Side-chain swaps in a minibinder against a Campylobacter AMP-binding enzyme

A binder for this site on the AMP-binding enzyme of Campylobacter upsaliensis has to cover an exposed, largely nonpolar loop while accommodating the acidic and basic side chains around it. All structures and binding changes here are computed predictions, not measurements.

Target sequence: ELGEIEAVLNSHEKIKNSACIFKDDKLIAFYESEEELDLKGFCKQKLPPYMIASSFVRVEKFTLNANGKIDRKILSERA

Starting 90-residue minibinder: GKSEKELERVLKEVLARANNLLDLYKDEDYDLDEEEVQQNLEDLIKRGAKRISSPKAYEIFLRRARREMKIFLREFKKIQKEKEKKKKKQ

Predicted structure:
């Protein structure tokens, strides 16, 4: 599921963390990195087509919720 | 009830992933053949079905998901023809 996609993204040496959401029938992959990356090809080599995000959005730092986990609600609202 | 909510949630997620696959294919940089698309849709349905706990909801899910698969394959073929048309105009 989404965790499988995040695990592949997190294996990228330049990605610190990642979070995927679905919004408006699109799989959007947010990734925490110091630079913009071209990730579609990277993911294409490691994941089946139905797991490949149609949009990749860089963030400098994820906002965390009270439990210290990535706040996915904020991502969905801002995407 | 609860099993109906489970069915609707799982089906909605399966449809969203199928729509994402079509959007990915619309990108000219990404190419899939019909067999690959069909296999991906079948995989989505199988993964969704594993999440349905009620036998009755399971049967309803499969029936509805297969109907949606036909619609998505029709859309895939439409997009495929548009891509082939663009290549011939070169």
């Amino acid at each position: 599921e989404l965790g499988e996609i995040e695990a592949v993204l997190n294996s990228h040496e330049k990605i610190k963390n990642s979070a995927c959401i679905f919004k408006d029938d699109k799989l959007i992959a947010f990734y925490e990195s110091e630079e913009e990356l071209d990730l579609k090809g990277f993911c294409k080599q490691k994941l089946p087509p139905y797991m490949i995000a149609s949009s990749f959005v860089r963030v400098e730092k994820f906002t965390l919720n009270a439990n210290g986990k990535i706040d996915r609600k904020i991502l969905s609202e801002r995407a | 009830g609860k099993s109906e909510k489970e069915l609707e949630r799982v089906l909605k997620e399966v449809l969203a992933r199928a729509n994402n696959l079509l959007d990915l294919y619309k990108d000219e940089d990404y190419d899939l053949d019909e067999e690959e698309v069909q296999q991906n849709l079948e995989d989505l349905i199988k993964r969704g079905a594993k999440r349905i706990s009620s036998p009755k909801a399971y049967e309803i899910f499969l029936r509805r998901a297969r109907r949606e698969m036909k619609i998505f394959l029709r859309e895939f073929k439409k997009i495929q023809k548009e891509k082939e048309k663009k290549k011939k105009k070169q």

The binder presents its first two helices and their connecting loop to the target's Pro49–Ile52 loop and its surroundings. Swaps always name binder residues, and each design is compared with the parent, the best design up to that point.

The first design is Ala16Leu + Asp29Gln. Ala16 rests against the target's Asp25, and Asp29 grazes its Lys44. The pair is likely detrimental to binding. No reliable complex emerges, and neither swap can be blamed alone.

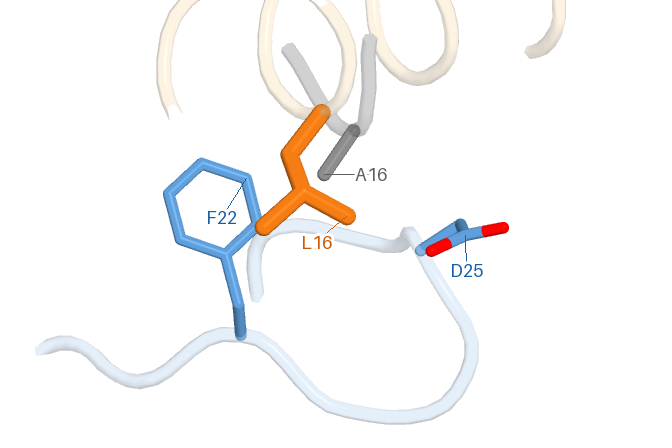
Ala16Leu near target Phe22 and Asp25, with the old side chain gray, the new one orange and target residues blue. Each close-up shows one of several predicted models, with close polar atoms joined by dashes; the text goes by what most predictions agree on, which may be fewer bonds.

Asp27Glu lengthens a helix 1 side chain that forms a salt bridge with the target's Lys40. With this swap, predicted binding goes down, and the binder's placement becomes uncertain. Since the charge is retained, reach or geometry may matter.

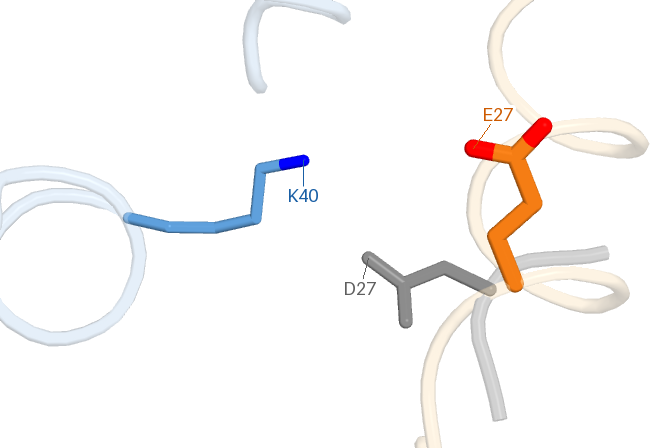
Asp27Glu beside target Lys40.

Leu32Val shortens a loop residue lying against the target's Pro49. The complex is expected to be less stable, and no dependable arrangement is found. Valine may be too short to cover the proline ring.

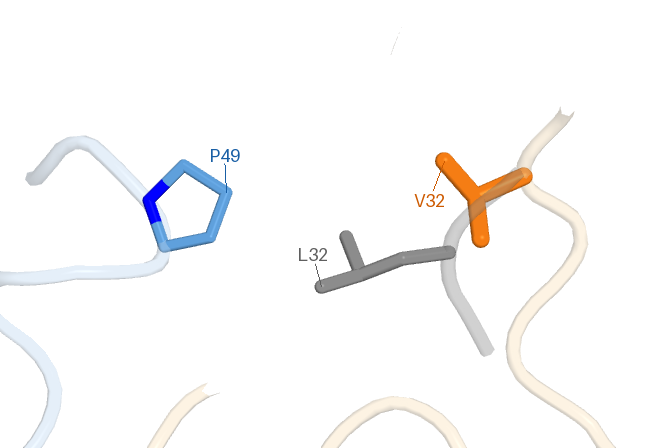
Leu32Val beside target Pro49.

Next comes Asn20Asp + Asp27Asn + Asn40His + Arg51Gln. Asn20 hydrogen-bonds to the target's Ser54 and the backbone of its Leu27 and Ile52, and Asp27 pairs with its Lys40. Asn40 meets the target's Pro49 and Tyr50, bonding to the latter's backbone, while Arg51 brushes its Glu1. This variant is predicted to bind less tightly. Its position is unresolved, though losing the hydrogen-bond donor at 20 or the charge at 27 could contribute.

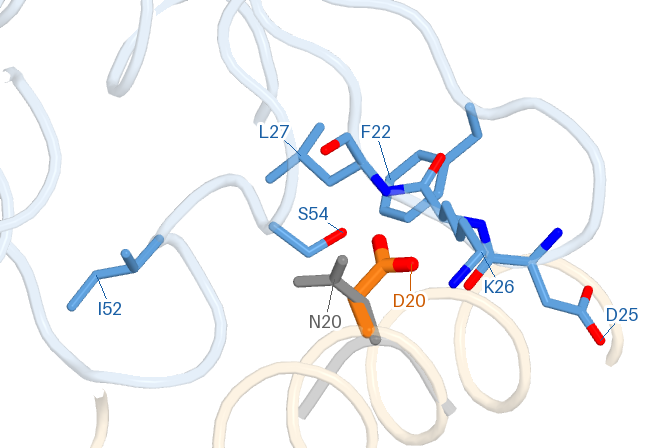
Asn20Asp, overlaid on the parent's pose, near target Leu27, Ile52 and Ser54.

In Ala16Arg + Arg47Leu, the alanine adjoins the target's Asp25, and the arginine lies against its Tyr50 while forming salt bridges with its Glu1 and Glu4. The pair is likely neutral for binding and is not retained. Arg16 reaches the target's Phe22 as well as Asp25, and Leu47 keeps only the tyrosine contact. Either the bridges add little or the new contact offsets their loss.

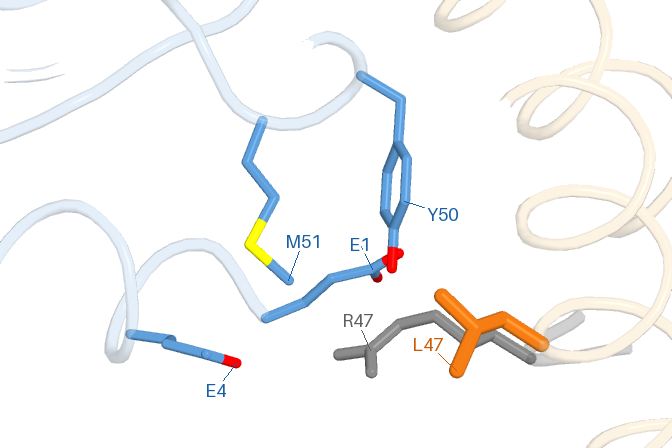
Arg47Leu with target Glu1, Glu4, Tyr50 and Met51.

Arg17Glu + Arg47Met replaces both arginines that pair with the target's Glu1; Arg17 also touches its Phe22. Predicted binding goes down, leaving no trustworthy model of the complex. A carboxylate at 17 may be repelled by the target's Glu1, although that swap is not tested alone.

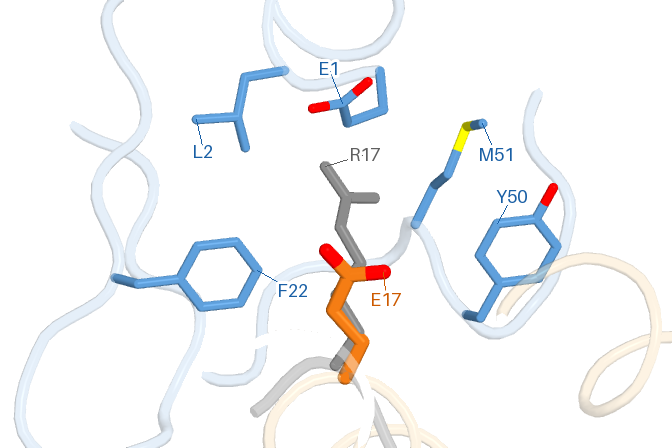
Arg17Glu near target Glu1, Phe22, Tyr50 and Met51.

Arg17Trp + Tyr30Asp changes the same Arg17 and a loop tyrosine that lies across the target's Lys44, Pro49 and Ile52. The complex is expected to be about as stable as before, so the parent stays. Trp17 spreads over the target's Glu1, Leu2, Ile5, Phe22, Tyr50 and Met51, whereas Asp30 only skims its Lys44. The salt bridge to the target's Lys40 passes from binder Asp27 to Glu28. Nonpolar burial gained at 17 may balance losses at 30 and elsewhere.

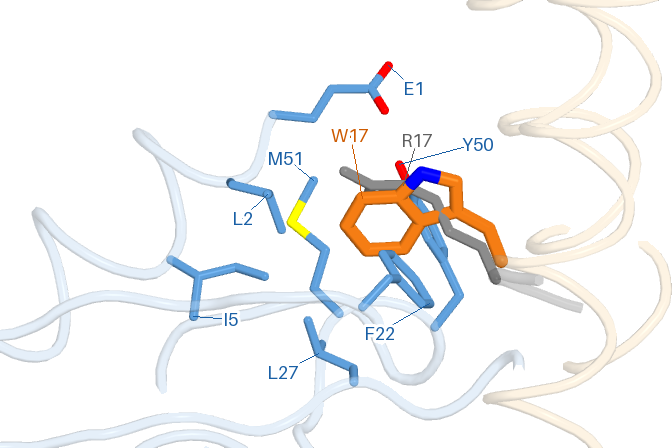
Arg17Trp among target Glu1, Leu2, Ile5, Phe22, Tyr50 and Met51.

Ala16Tyr puts a ring in place of the methyl group next to the target's Asp25. This variant is predicted to bind less tightly and cannot be placed with confidence. Arginine was accommodated here, so ring shape is a likelier obstacle than length.

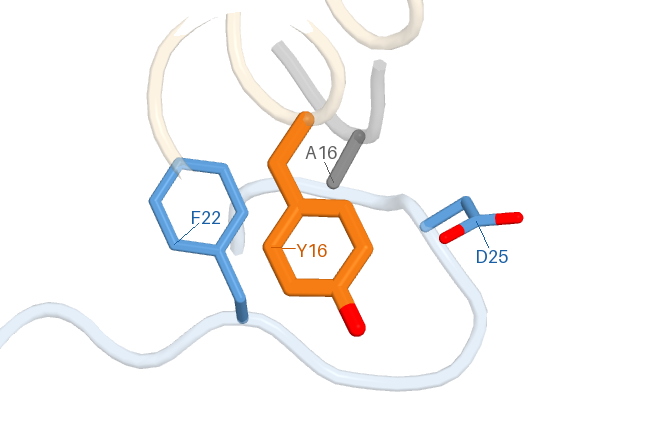
Ala16Tyr near target Phe22 and Asp25.

Leu21Asp + Leu24Phe + Asp43Asn + Leu44Tyr alters the residues around the target loop. Leu21 touches the target's Pro49, Leu24 its Lys40 and Ile52, and Asp43 and Leu44 its Tyr50. The set is likely detrimental to binding. No credible complex results; a charge against proline and crowding by the new rings are both possible causes.

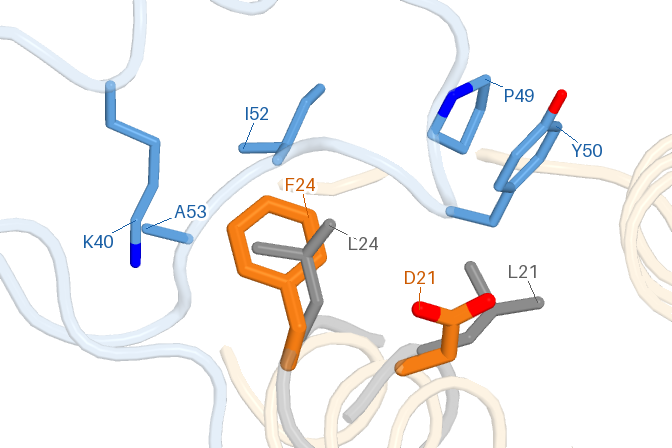
Leu24Phe and Leu21Asp, overlaid on the parent's pose, near target Lys40, Pro49, Tyr50 and Ile52.

Asn20Arg replaces the amide bonded to the target's Ser54 and the backbone of its Leu27 and Ile52. Predicted binding goes down, and the docking is uncertain. Arginine is probably too long to reproduce these close hydrogen bonds.

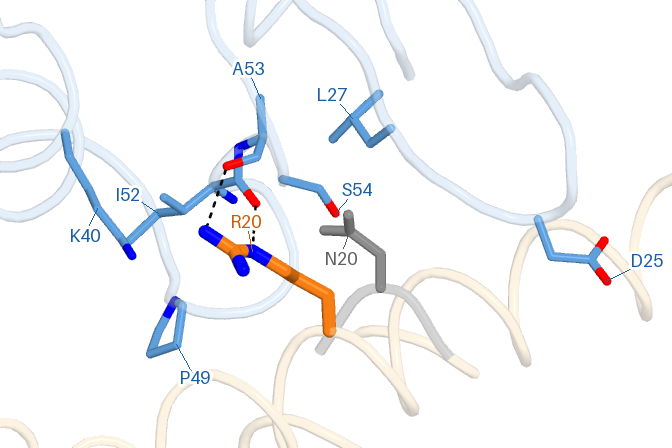
Asn20Arg near target Leu27, Ile52 and Ser54.

Arg17Phe + Asp29Gln changes the arginine against the target's Glu1 and Phe22 and the aspartate at the edge of its Lys44. The complex is expected to be far more stable, and this design becomes the parent. Phe17 nestles among the target's Glu1, Ile5, Phe22, Tyr50 and Met51. Gln29 hydrogen-bonds to the target's Lys40 and, through the backbone, to its Lys44. Binder Asn20, Leu21 and Asp43 make new contacts with the target's Tyr50, while Ala16 and Asn19 let go of its Asp25. Covering this nonpolar patch plausibly outweighs the lost salt bridge, but the two swaps share the credit.

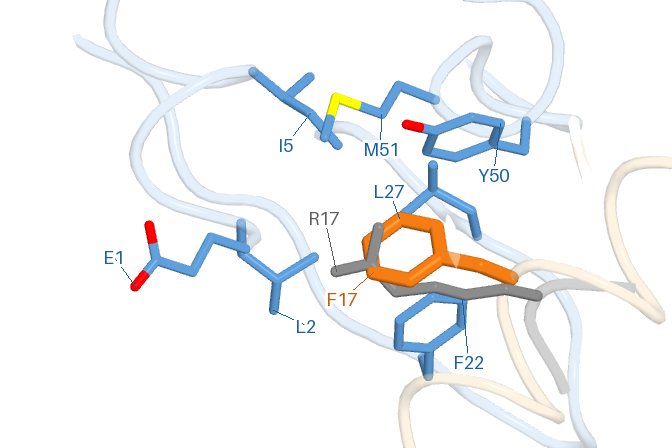
Arg17Phe among target Glu1, Ile5, Phe22, Tyr50 and Met51.

Phe72Ser changes a helix 3 residue with no persistent target contact. This variant is predicted to bind more tightly and becomes the parent. Ser72 also stays clear of the target, though binder Asn19 regains its hydrogen bond to the target's Asp25. The effect is presumably indirect, and the contacts do not explain it.

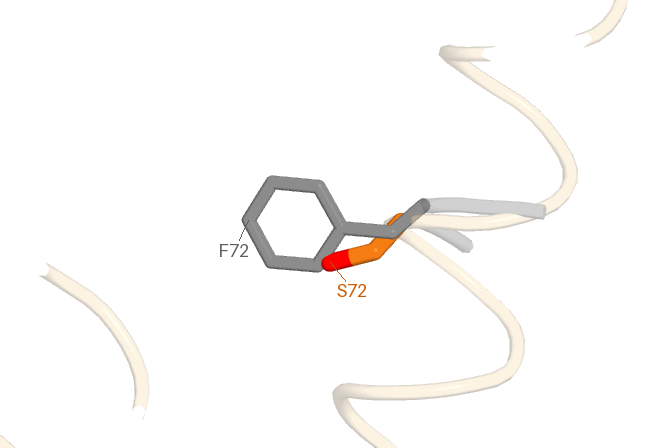
Phe72Ser, with no target residue close enough to draw.

In Gln29Met + Tyr30Trp + Asp43Asn + Arg47Glu, the old Gln29 bonds to the target's Lys40 and Lys44, and Tyr30 covers its Lys44, Pro49 and Ile52. Asp43 and Arg47 hydrogen-bond to the target's Tyr50, and Arg47 pairs with its Glu4. The set is likely to be severely detrimental to binding. Trp30 keeps the tyrosine's contacts, but the side-chain bonds at 29, 43 and 47 disappear, and binder Phe17 loses the target's Tyr50 and Met51. An acid near the target's Glu4 may help unsettle this region.

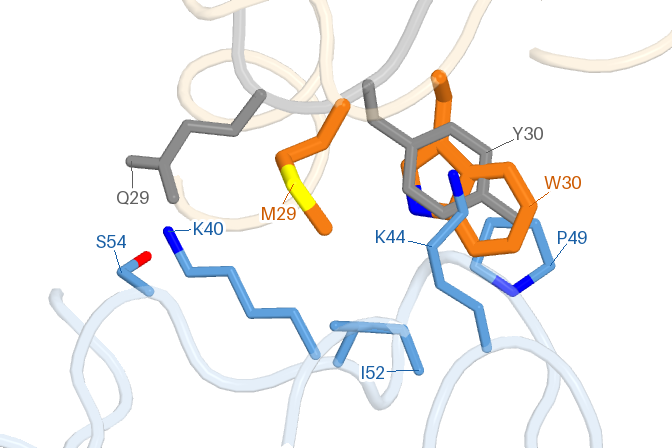
Tyr30Trp and Gln29Met near target Lys40, Lys44, Pro49 and Ile52.

Leu21Ala + Arg47His replaces the leucine against the target's Pro49 and Tyr50 and the arginine linking its Glu4 and Tyr50. Predicted binding goes down. Ala21 no longer reaches the proline, and His47 hydrogen-bonds to the target's Glu4 and touches its Met51. Binder Phe17, Asn20 and His47 all lose their links to the target's Tyr50, suggesting a looser grip on the loop.

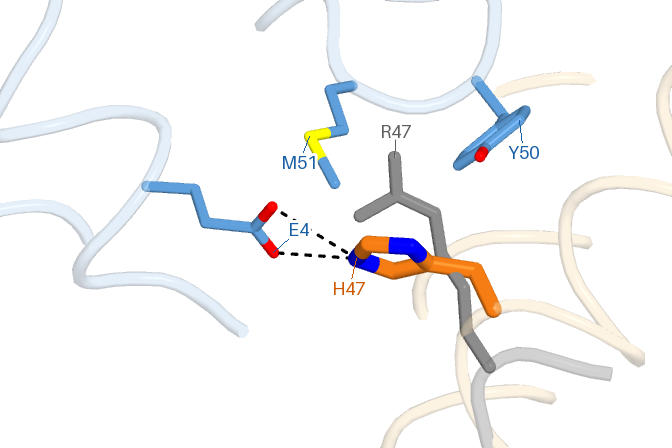
Arg47His with target Glu4, Tyr50 and Met51.

Tyr30Leu removes the ring covering the target's Lys44, Pro49 and Ile52. The complex is expected to be about as stable as before, and the swap is not kept. Leu30 still meets the lysine and proline, so an aromatic ring appears dispensable.

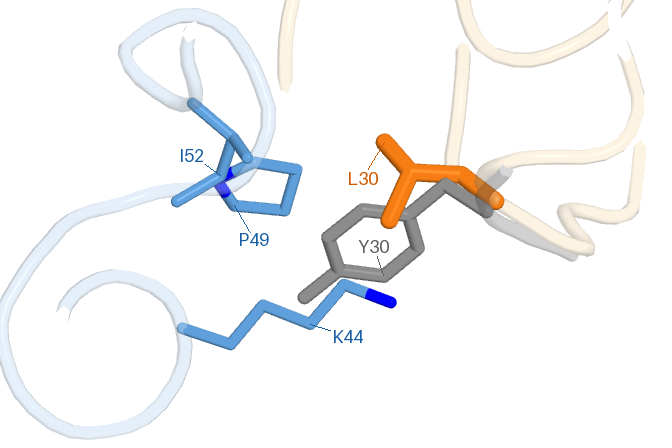
Tyr30Leu with target Lys44, Pro49 and Ile52.

Next is Glu13Gln + Asp27Arg + Tyr30Lys + Asn40Arg. Glu13 brushes the target's Glu1 and Leu2, Asp27 now pairs with its Lys26, Tyr30 covers its Lys44, Pro49 and Ile52, and Asn40 meets its Pro49 and Tyr50. This variant is predicted to bind less tightly. Gln13 remains marginal, Arg27 turns to the target's Ile52 backbone and Ser54, Lys30 disengages, and Arg40 keeps only its Pro49. Binder Glu28 gains salt bridges, but Gln29 loses its hydrogen bonds. Added positive charge probably suits this lysine-rich flank poorly.

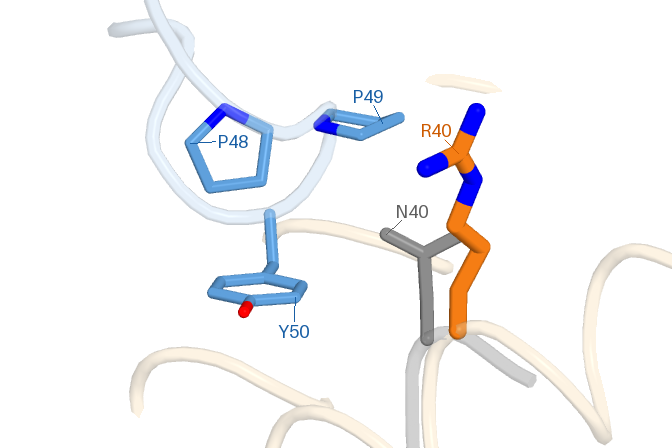
Asn40Arg near target Pro48, Pro49 and Tyr50.

In Ala16Leu + Asn19Lys + Asp31Pro + Ile52Val, Ala16 now touches the target's Phe22 and Asn19 hydrogen-bonds to its Asp25, while binder Asp31 and Ile52 make no lasting contact. The set is likely beneficial for binding and is carried forward. Leu16 spans the target's Phe22 and Asp25, and Lys19 lies against that aspartate, though close to the like charge of its Lys26. Pro31 and Val52 stay off the target, and binder Asn20 loses its bonds to the target's Leu27 and Ser54. Added burial or a stiffer binder loop could be responsible, but no swap is isolated.

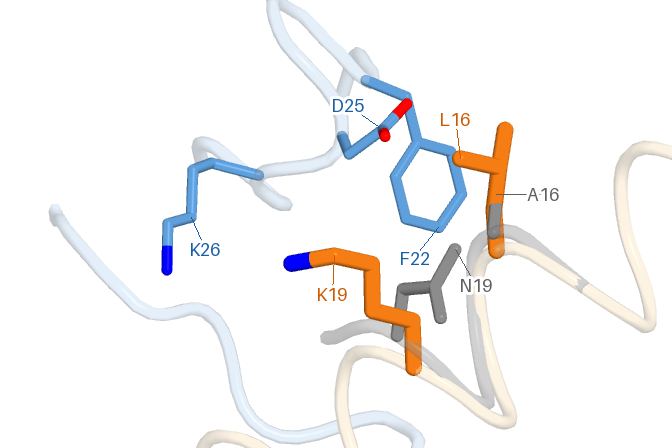
Ala16Leu and Asn19Lys near target Phe22, Asp25 and Lys26.

This last design is the best overall, with a confidently modelled interface and far stronger predicted binding than the start. It carries Ala16Leu + Arg17Phe + Asn19Lys + Asp29Gln + Asp31Pro + Ile52Val + Phe72Ser. The swaps at 16 and 29 fare poorly as a pair in the starting binder, so their value seems to depend on context.

Final sequence: GKSEKELERVLKEVLLFAKNLLDLYKDEQYPLDEEEVQQNLEDLIKRGAKRVSSPKAYEIFLRRARREMKISLREFKKIQKEKEKKKKKQ

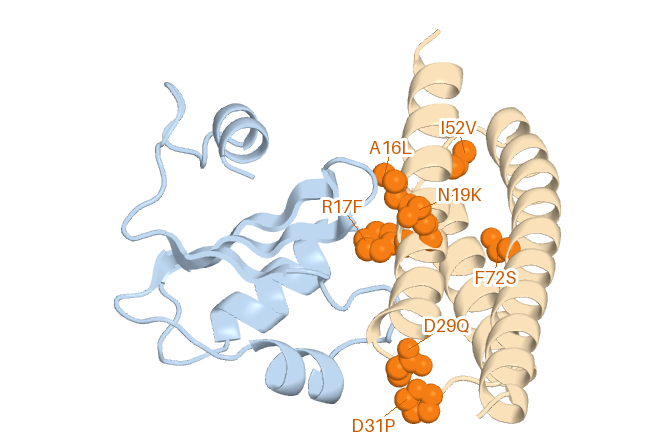
The final complex, with the target pale blue, the binder pale orange and side chains that differ from the start as orange spheres.

The predictions favor a binder that encloses the target's Pro49–Ile52 loop, with an aromatic ring, best phenylalanine, at binder position 17, leucines at 21, 24, 32 and 44, and tyrosine or leucine at 30. They favor a compact asparagine at 20 for the loop's backbone and another at 40 against the loop. Binder Asp43 and Arg47 hold the target's Tyr50, although the arginine is replaceable in one background, and acids at 23, 27 and 28 complement the target's Lys26 and Lys40. Taken singly, tyrosine at 16, arginine at 20, glutamate at 27 and valine at 32 are disfavored. Combined swaps also argue, less firmly, against acids at 17, 21 or 47 and against added positive charge at 27, 30 and 40.